Target, flagellin biosynthesis protein FlgN: MAWEITMENNIDVYVSALHTSLHEKWELMQNLLKLTQEQEQILSKGEMEPDDFDALIQKKSVLLDRMGELDKGFQNLFDRIGTSLKEKKQQYKEQIQEMQELIRKITSCGVKLEALEKKNKNAFQTFTAQKHKEIHDFRVSNRTAVSYYKNMANQHQEGQSYFLDKKK

Starting binder, an 80-residue minibinder: QKNIGSIISIQRSLLSRSKNLEKAWDALFKKFIRISAIFVVLFVKLVRLIVALYGDSAKIRIFKKAIKDFLERIQILLKE

Backbone model:
């Protein structure tokens, strides 16, 4: 009698904790997607500021750390109650259905997040490649101009004025 | 020449910071994939419990397929 009442109270607590953990995971996933969408907006503008982007990466890292802790707790809770739920399945039917819906939402968000991260990675790599090209083109243009004016400067000994003419 | 060197130095600093960001970002994404793989396994266990309790309906079979497809995608990404 006392064992059965104590076991039922533990099952109620474990089921509530599982549901709360899934709800928190869903909120963390939504926040992670939001931060990833902010990264998308920065990349689409073409004016990526490294410090702003790094701040988003750090915020996402904090969310992932919390998700990892939730997953450990979820596994421990699930392992403890699996058999007991078979005995009381009708009693917890609504809570199980709510958890199933949260799992569906979390999975859908994960698919969206994976796709957007891949899109953003490609956009970031395109941005970096363009910046490398801009630096290369700048050096080639100025190497030619510097060499040209250096030759003229040696001939006239007015290298300071030719050196200061940046337009050519 | 001095102004040209300063511009190139600033540009290279920005590219170096961007490259370090990409490395941090890649590490973050790998962590997300590993966490997702663990969570999908836990989801499969819960779905199996639901089937054992309430039977395997067409709705549950569609849900199971979606989770299985996501897990397979995650497993591919873990090997990259």
């Amino acid at each position: 009698m006392a064992w059965e009442i104590t076991m039922e109270n533990n099952i109620d607590v474990y089921v509530s904790a599982l549901h709360t953990s899934l709800h928190e995971k869903w909120e963390l996933m939504q926040n992670l997607l939001k931060l990833t969408q902010e990264q998308e907006q920065i990349l689409s503008k073409g004016e990526m500021e490294p410090d702003d982007f790094d701040a988003l990466i750090q915020k996402k890292s904090v969310l992932l750390d919390r998700m990892g802790e939730l997953d450990k707790g979820f596994q421990n809770l699930f392992d403890r109650i699996g058999t007991s739920l078979k005995e009381k399945k009708q009693q917890y039917k609504e809570q199980i259905q709510e958890m199933q819906e949260l799992i569906r939402k979390i999975t859908s968000c994960g698919v969206k997040l994976e796709a957007l991260e891949k899109k953003n990675k490609n956009a970031f790599q395109t941005f970096t490649a363009q910046k490398h090209k801009e630096i290369h083109d700048f050096r080639v243009s100025n190497r030619t101009a510097v060499s040209y004016y250096k030759n003229m400067a040696n001939q006239h000994q007015e290298g300071q004025s030719y050196f200061l003419d940046k337009k050519k | 020449q001095k102004n040209i060197g300063s511009i190139i130095s600033i540009q290279r600093s920005l590219l170096s910071r961007s490259k370090n960001l990409e490395k941090a970002w890649d590490a973050l994404f790998k962590k997300f994939i590993r966490i997702s793989a663990i969570f999908v396994v836990l989801f499969v266990k819960l779905v199996r419990l639901i089937v054992a309790l309430y039977g395997d309906s067409a709705k549950i079979r569609i849900f199971k397929k979606a989770i299985k497809d996501f897990l397979e995608r995650i497993q591919i990404l873990l090997k990259e």

The site was an extended, mostly helical surface of FlgN, with hydrophobic patches bordered by charged residues. The binder's long first helix ran from target Phe138 past Phe124 and Leu64 to Phe78, and its second helix lay along target Gln100 to Glu114. All structures and binding effects were computed, and none was tested experimentally. Each mutant was made from, and compared with, the incumbent, the best design so far. Mutated residues belong to the binder, and their contact partners to the target.

The first mutant combined Trp25 to Met, Lys45 to Val and Phe63 to Tyr. Trp25 had lain among target Phe53, Ile57 and Phe124 and hydrogen-bonded to Glu117, while Lys45 touched Phe78 and Phe63 touched Gln100, Ile103 and Arg104. The predicted verdict was a large loss. No reliable pose emerged, leaving the cause unresolved.

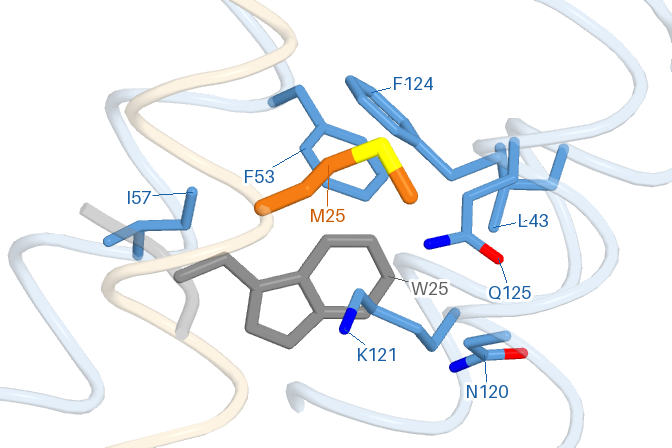
Trp25 to Met, overlaid on the earlier pose near target Phe53, Ile57 and Phe124, with the old side chain gray, the new one orange and target residues blue. Dashes in these pictures mark polar contacts in a single prediction; the discussion ignores those that don't recur across predictions.

Leu49 to Glu and Leu53 to Ile altered residues that had met target Phe78, Leu85 and Lys86, and Lys86 and Lys89, respectively. The variant showed reduced predicted binding. Glu49 only grazed Gly82 and Lys86, and position 53 lost its backbone hydrogen bond to Lys89. A carboxylate probably suited the hydrophobic patch poorly.

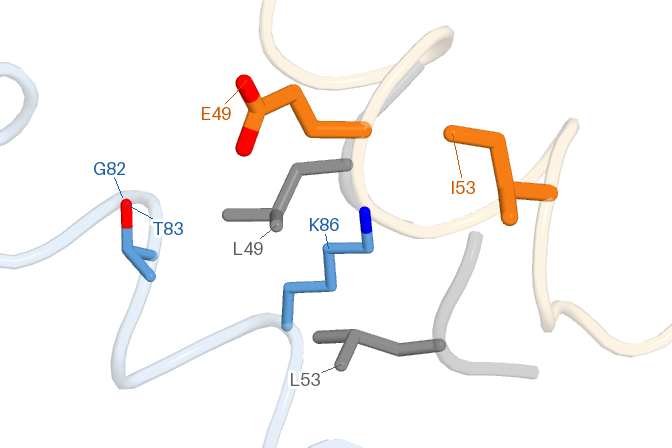
Leu49 to Glu and Leu53 to Ile near target Gly82 and Lys86, with the old binder overlaid on the new pose.

Ser18 to His, Phe29 to Gln and Arg73 to Lys came next. Ser18 had touched target Phe124, Phe29 had rested on Glu114 and Glu117, and Arg73 had formed a salt bridge with Glu114. Following these mutations, the binder was predicted to bind far more weakly. It could not be placed with confidence, so contacts offered no explanation.

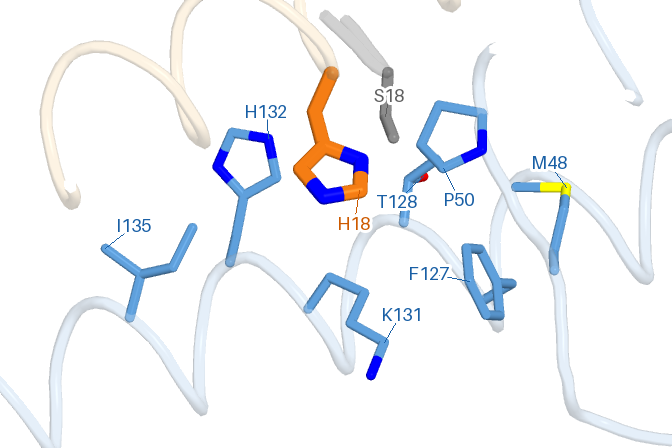
Ser18 to His near target Pro50, Phe127 and Thr128.

Another mutant carried Ile4 to Arg, Leu21 to Phe and Tyr54 to Arg. Ile4 had contacted target Phe138 and Asn142, Leu21 Pro50 and Asp54, and Tyr54 Lys89, Lys93 and Ile96. The verdict was a predicted loss. Phe21 added Phe124, but Arg4 scarcely reached Phe138. Arg54 made no stable contact, perhaps repelled by the lysines.

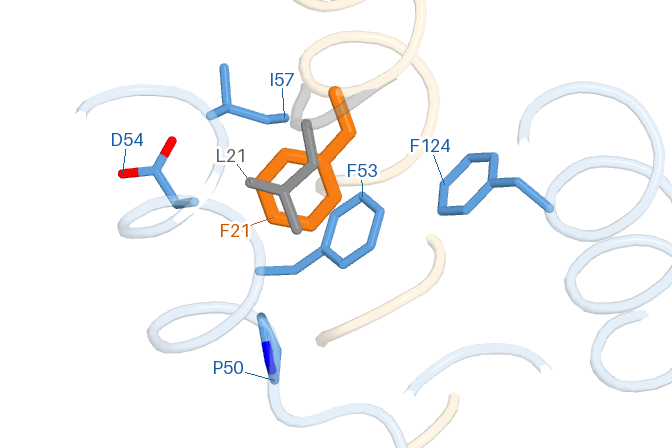
Leu21 to Phe beside target Pro50, Asp54 and Phe124.

Ile8 to Tyr and Phe70 to Met replaced residues lying against target Phe138 and Arg139, and Thr107, Gly110 and Val111, respectively. This variant showed weaker modeled binding. The pose changed, leaving Tyr8 without a steady partner and Met70 against Lys25, Asp71 and Phe74. Either original residue may have helped set the orientation.

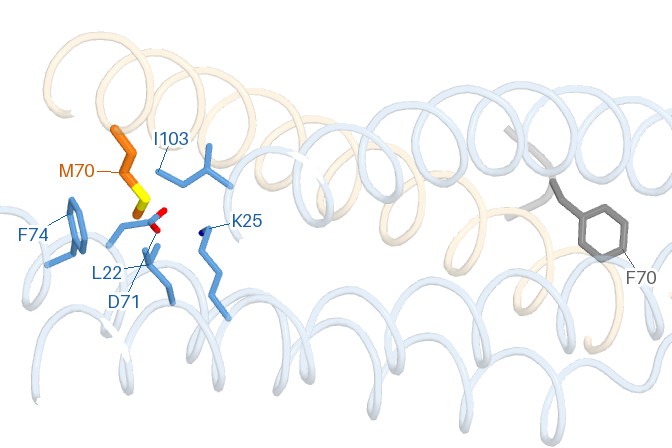
Phe70 to Met near target Lys25, Asp71 and Phe74, with the old binder overlaid on the new pose.

Ile4 to Ser, beside target Phe138, was combined with Trp25 to Met and Lys45 to Val, beside Phe124 and Phe78. With these mutations, binding was expected to be much weaker. Again no dependable pose was found. The last two mutations were shared with the first mutant, but their effects could not be separated.

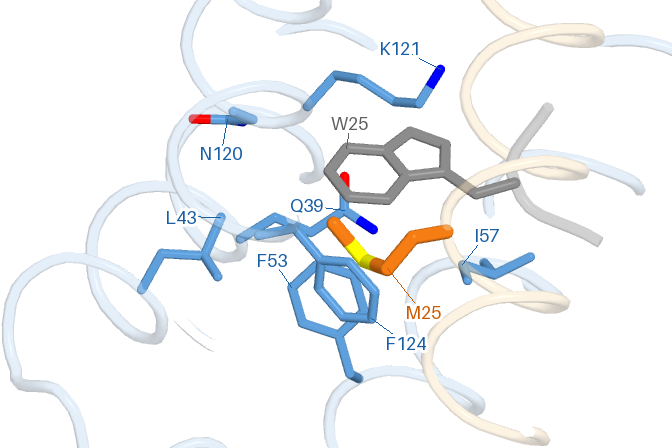
Trp25 to Met, overlaid on the earlier pose near target Phe53, Ile57 and Phe124.

Leu53 to Ile, at target Lys86 and Lys89, was paired with Ala66 to Glu, at a position without stable contacts. The verdict was a predicted gain, and this mutant became the incumbent. Ile53 kept the backbone hydrogen bond and added Leu85, while Glu66 brushed Arg104 and Thr107. Closer packing or charge complementarity may have helped. The result also pointed to Glu49 as the likelier liability in the earlier Ile53 mutant.

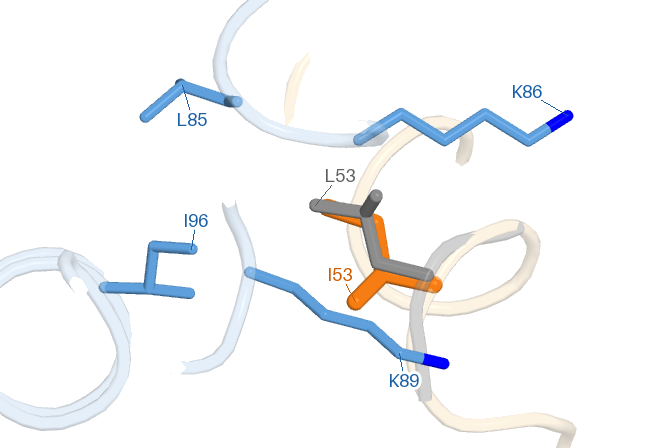
Leu53 to Ile beside target Leu85, Lys86 and Lys89.

Ile8 to Thr, Phe29 to Glu and Lys45 to Leu changed the partners of target Phe138, Glu117 and Phe78, respectively. The variant showed greatly reduced predicted binding. In a different pose, Thr8 had no lasting contact, Leu45 skimmed Asp71 and Gln75, and Glu29 met Phe124 and Gln125. Repulsion from Glu117 may have displaced Glu29.

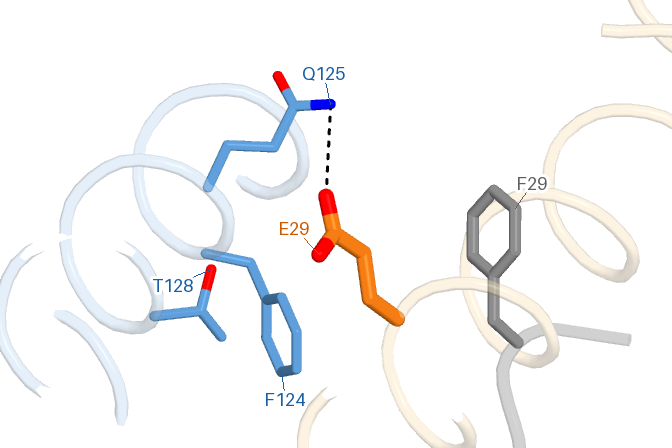
Phe29 to Glu near target Phe124 and Gln125, with the old binder overlaid on the new pose.

Trp25 to Met, beside target Phe124, was then joined by Leu42 to Trp and Phe43 to Gly. Leu42 had touched Phe74 and Gln75, and Phe43 had lain against Leu22, Ile103 and Ile106. Following these changes, modeled binding was far weaker. No trustworthy pose resulted, although glycine would plausibly both empty a hydrophobic site and loosen the helix.

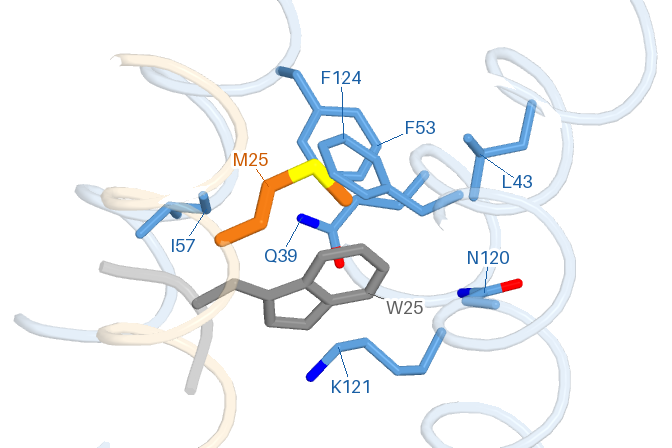
Trp25 to Met, overlaid on the earlier pose near target Ile57, Asn120 and Phe124.

The next mutant bore Phe32 to Leu, Leu42 to Lys and Ala52 to Gln. Phe32 had contacted target Leu32, Leu64 and Leu113, Leu42 Phe74 and Gln75, and Ala52 only the edge of Lys86. The computed verdict was a large loss. Binder Leu32 no longer reached target Leu32, Lys42 kept its neighbors, and Gln52 grazed Lys86 and Lys89. An underfilled pocket and a charge beside Phe74 were plausible causes.

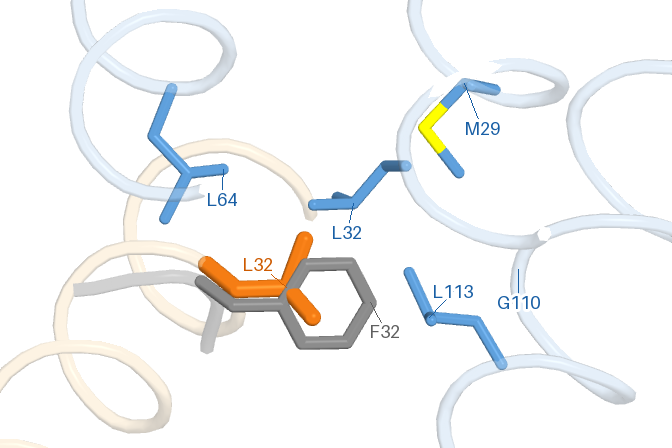
Phe32 to Leu among target Leu32, Leu64 and Leu113.

Arg12 to Lys and Phe63 to His altered a positive charge near target Arg139 and a ring against Gln100, Ile103 and Arg104. The variant showed much lower predicted affinity. Lys12 remained near Arg139, whereas His63 retained only Arg104. The smaller, more polar ring probably covered Ile103 less well.

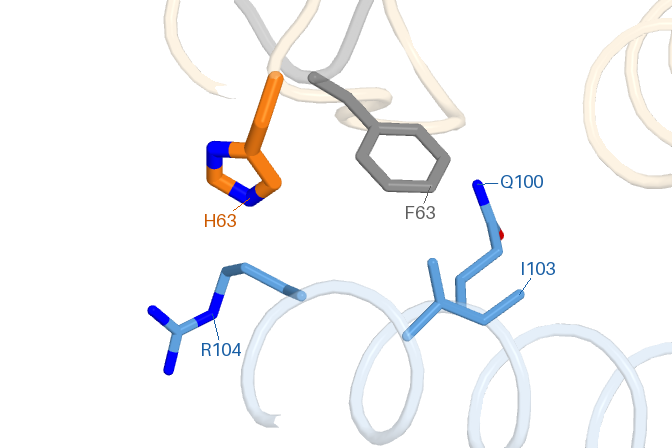
Phe63 to His beside target Gln100, Ile103 and Arg104.

Arg17 to Gln, Phe32 to Met and Ile38 to Phe were made together. Arg17 had formed a salt bridge with target Asp51, Phe32 had occupied the leucine pocket, and Ile38 had touched Asp71. Following these mutations, the binder was expected to bind more weakly. Phe38 added Lys72 and Gln75, but the salt bridge disappeared and Met32 exchanged target Leu32 for Glu117. Either lost contact could have contributed.

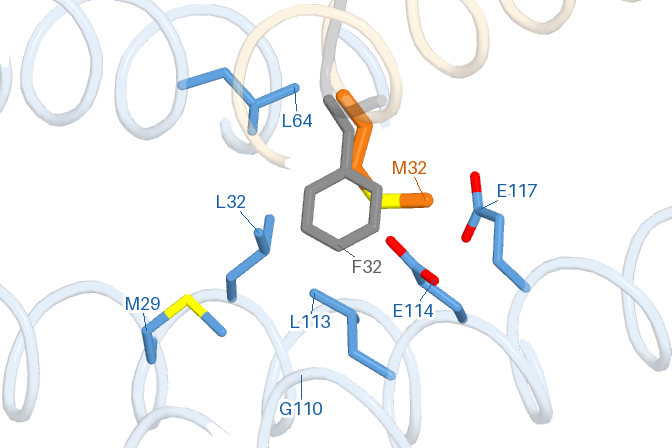
Phe32 to Met near target Leu32, Leu64, Leu113 and Glu117.

Phe32 to Leu, in the same pocket, was paired with Ile53 to Tyr, at target Leu85, Lys86 and Lys89. The predicted verdict was a large loss. Position 32 again lost target Leu32, and Tyr53 kept only Lys89, without the backbone hydrogen bond. Leucine was possibly too small for its site and tyrosine too bulky for its own.

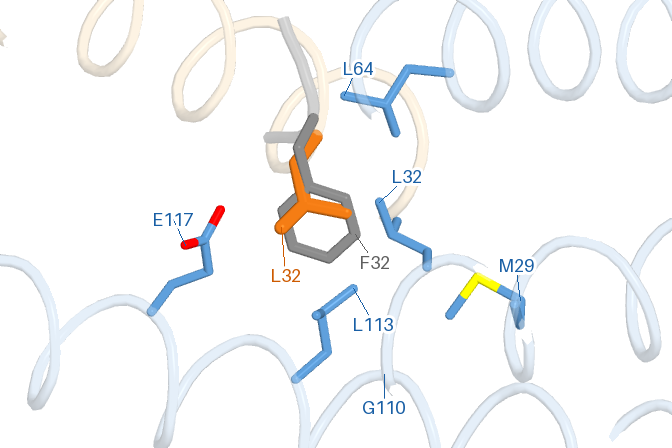
Phe32 to Leu near target Met29, Leu32 and Leu113.

Leu28 to Ala and Lys45 to Glu affected residues against target Ile57, Lys60, Ser61 and Leu64, and against Phe78, respectively. The variant showed sharply reduced modeled binding. Glu45 still met Phe78, but Ala28 made only a glancing contact with Leu64, suggesting that a methyl group could not fill this site.

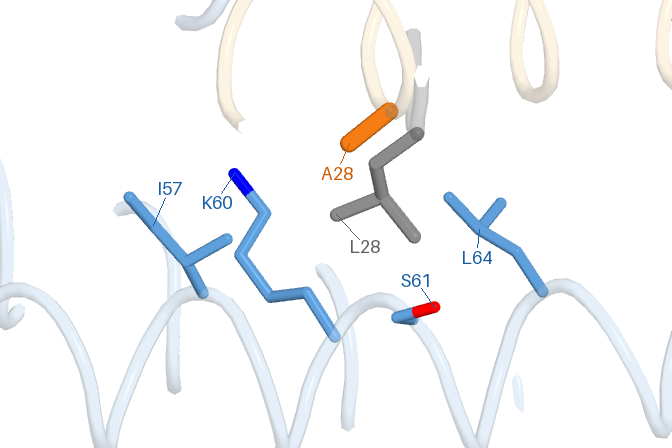
Leu28 to Ala beside target Ile57, Lys60, Ser61 and Leu64.

Leu28 to Val, at that site, was combined with Ile4 to Ser, at target Phe138 and Asn142, and Ser13 to Phe, which replaced a residue lacking steady contacts. Following these mutations, predicted binding was stronger, and the mutant became the incumbent. Val28 retained Ile57, Lys60 and Ser61, Ser4 grazed Phe138, and Phe13 had no stable partner. Binder Arg12 no longer lay close to target Arg139, possibly easing repulsion, but the mutated residues' own contacts did not explain the gain.

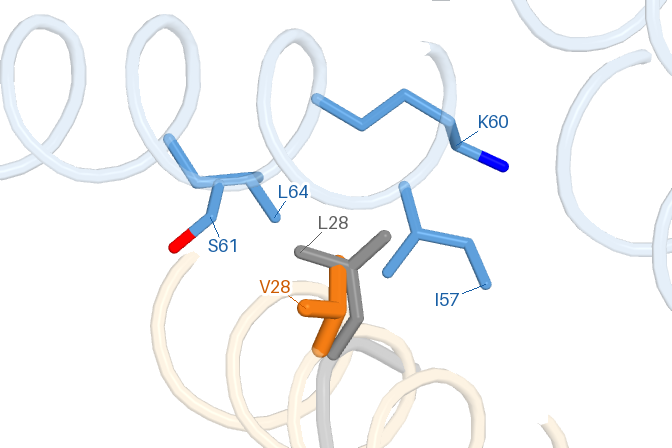
Leu28 to Val beside target Ile57, Lys60 and Ser61.

Leu42 to Arg, Lys45 to Arg and Arg73 to Asn changed residues at target Phe74 and Gln75, Phe78, and Glu114, respectively. The verdict was a large predicted loss. Arg45 kept Phe78, but Arg42 left Phe74 and Asn73 could not form the salt bridge. As with lysine, a charge at position 42 appeared ill suited.

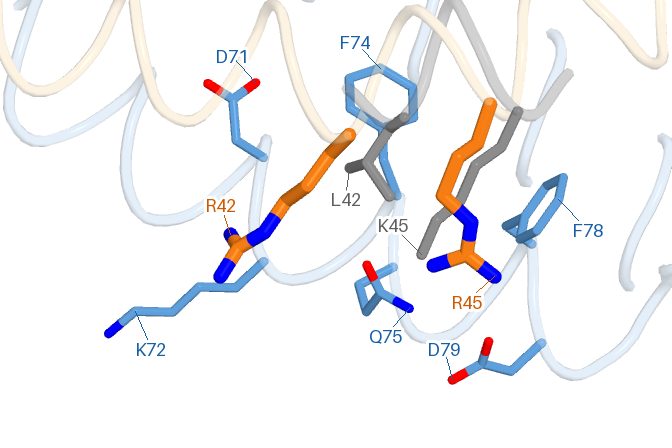
Leu42 to Arg and Lys45 to Arg near target Phe74, Gln75 and Phe78.

Another mutant combined Ile35 to Asn, Phe39 to Ser and Tyr54 to Ser. Ile35 had touched target Leu64 and Met67, Phe39 Lys25, Met29, Met67 and Ile106, and Tyr54 Lys89, Lys93 and Ile96. The variant showed reduced computed binding. Asn35 hydrogen-bonded to the Leu64 backbone and Ser39 to Lys25 and Asp71, while Ser54 disengaged. The new bonds apparently did not repay the lost packing.

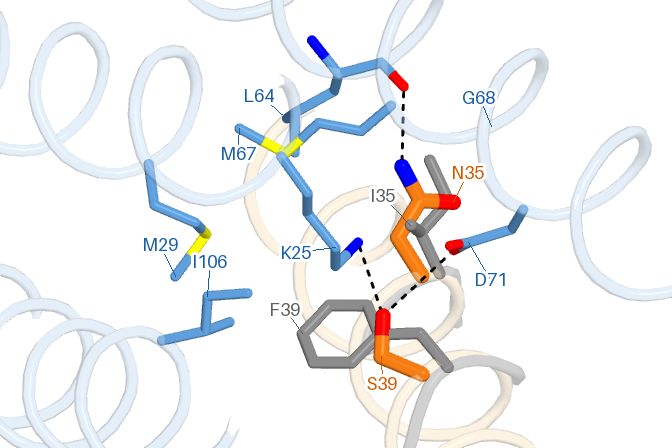
Ile35 to Asn and Phe39 to Ser near target Lys25, Leu64 and Asp71.

Trp25 to Met, in the cluster around target Phe124, was combined with Leu42 to Phe, at Phe74 and Gln75, and Leu46 to Phe, at Phe78 and Ile103. With these mutations, the binder was predicted to bind more strongly and became the incumbent. Met25 kept Phe53, Ile57, Asn120 and Phe124, Phe42 kept both partners, and Phe46 added Met99 and Gln100. Binder Phe13 now reached target Thr128, and binder Glu22 formed a salt bridge with target Lys121. Fuller aromatic packing may have helped, and the earlier Met25 losses probably depended on the accompanying mutations.

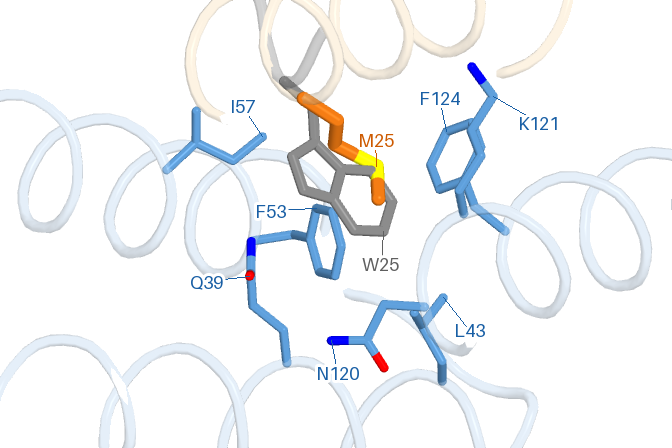
Trp25 to Met among target Phe53, Ile57, Asn120 and Phe124.

This mutant was the best overall, with a confidently modeled interface and far better predicted binding than the start. It carried Ser4, Phe13, Met25, Val28, Phe42, Phe46, Ile53 and Glu66.

Final binder: QKNSGSIISIQRFLLSRSKNLEKAMDAVFKKFIRISAIFVVFFVKFVRLIVAIYGDSAKIRIFKKEIKDFLERIQILLKE

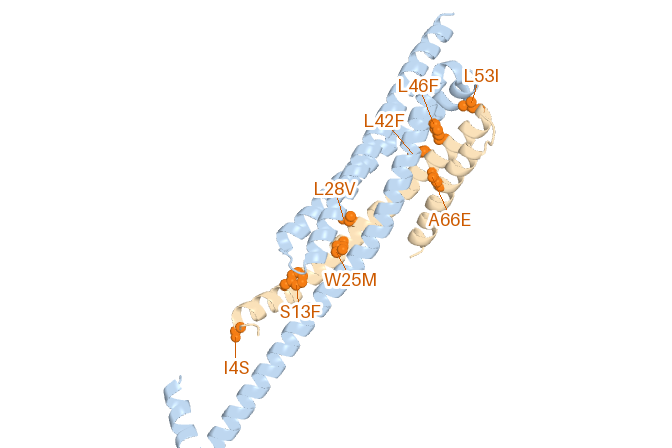
The final complex, with the target pale blue, the binder pale orange and side chains that differ from the start as orange spheres.

Although no mutation was tested alone, the predictions favored a continuous hydrophobic face on the binder. Phenylalanine suited position 32 in the target's leucine pocket, positions 39, 43 and 63 around target Ile103 and Ile106, positions 42 and 46 at target Phe74 and Phe78, and positions 29 and 70 near target Glu117 and Val111. Aliphatic residues suited binder positions 49 and 53, and position 28 accepted leucine or valine. Position 25 accommodated tryptophan or, in the final context, methionine. At the margins, the favored designs kept binder Lys45 against target Phe78, and salt bridges from binder Arg17 and Arg73 to target Asp51 and Glu114. The predictions argued against charges at binder positions 29, 42 and 49, tyrosine at 53, and small or polar replacements for the packed side chains.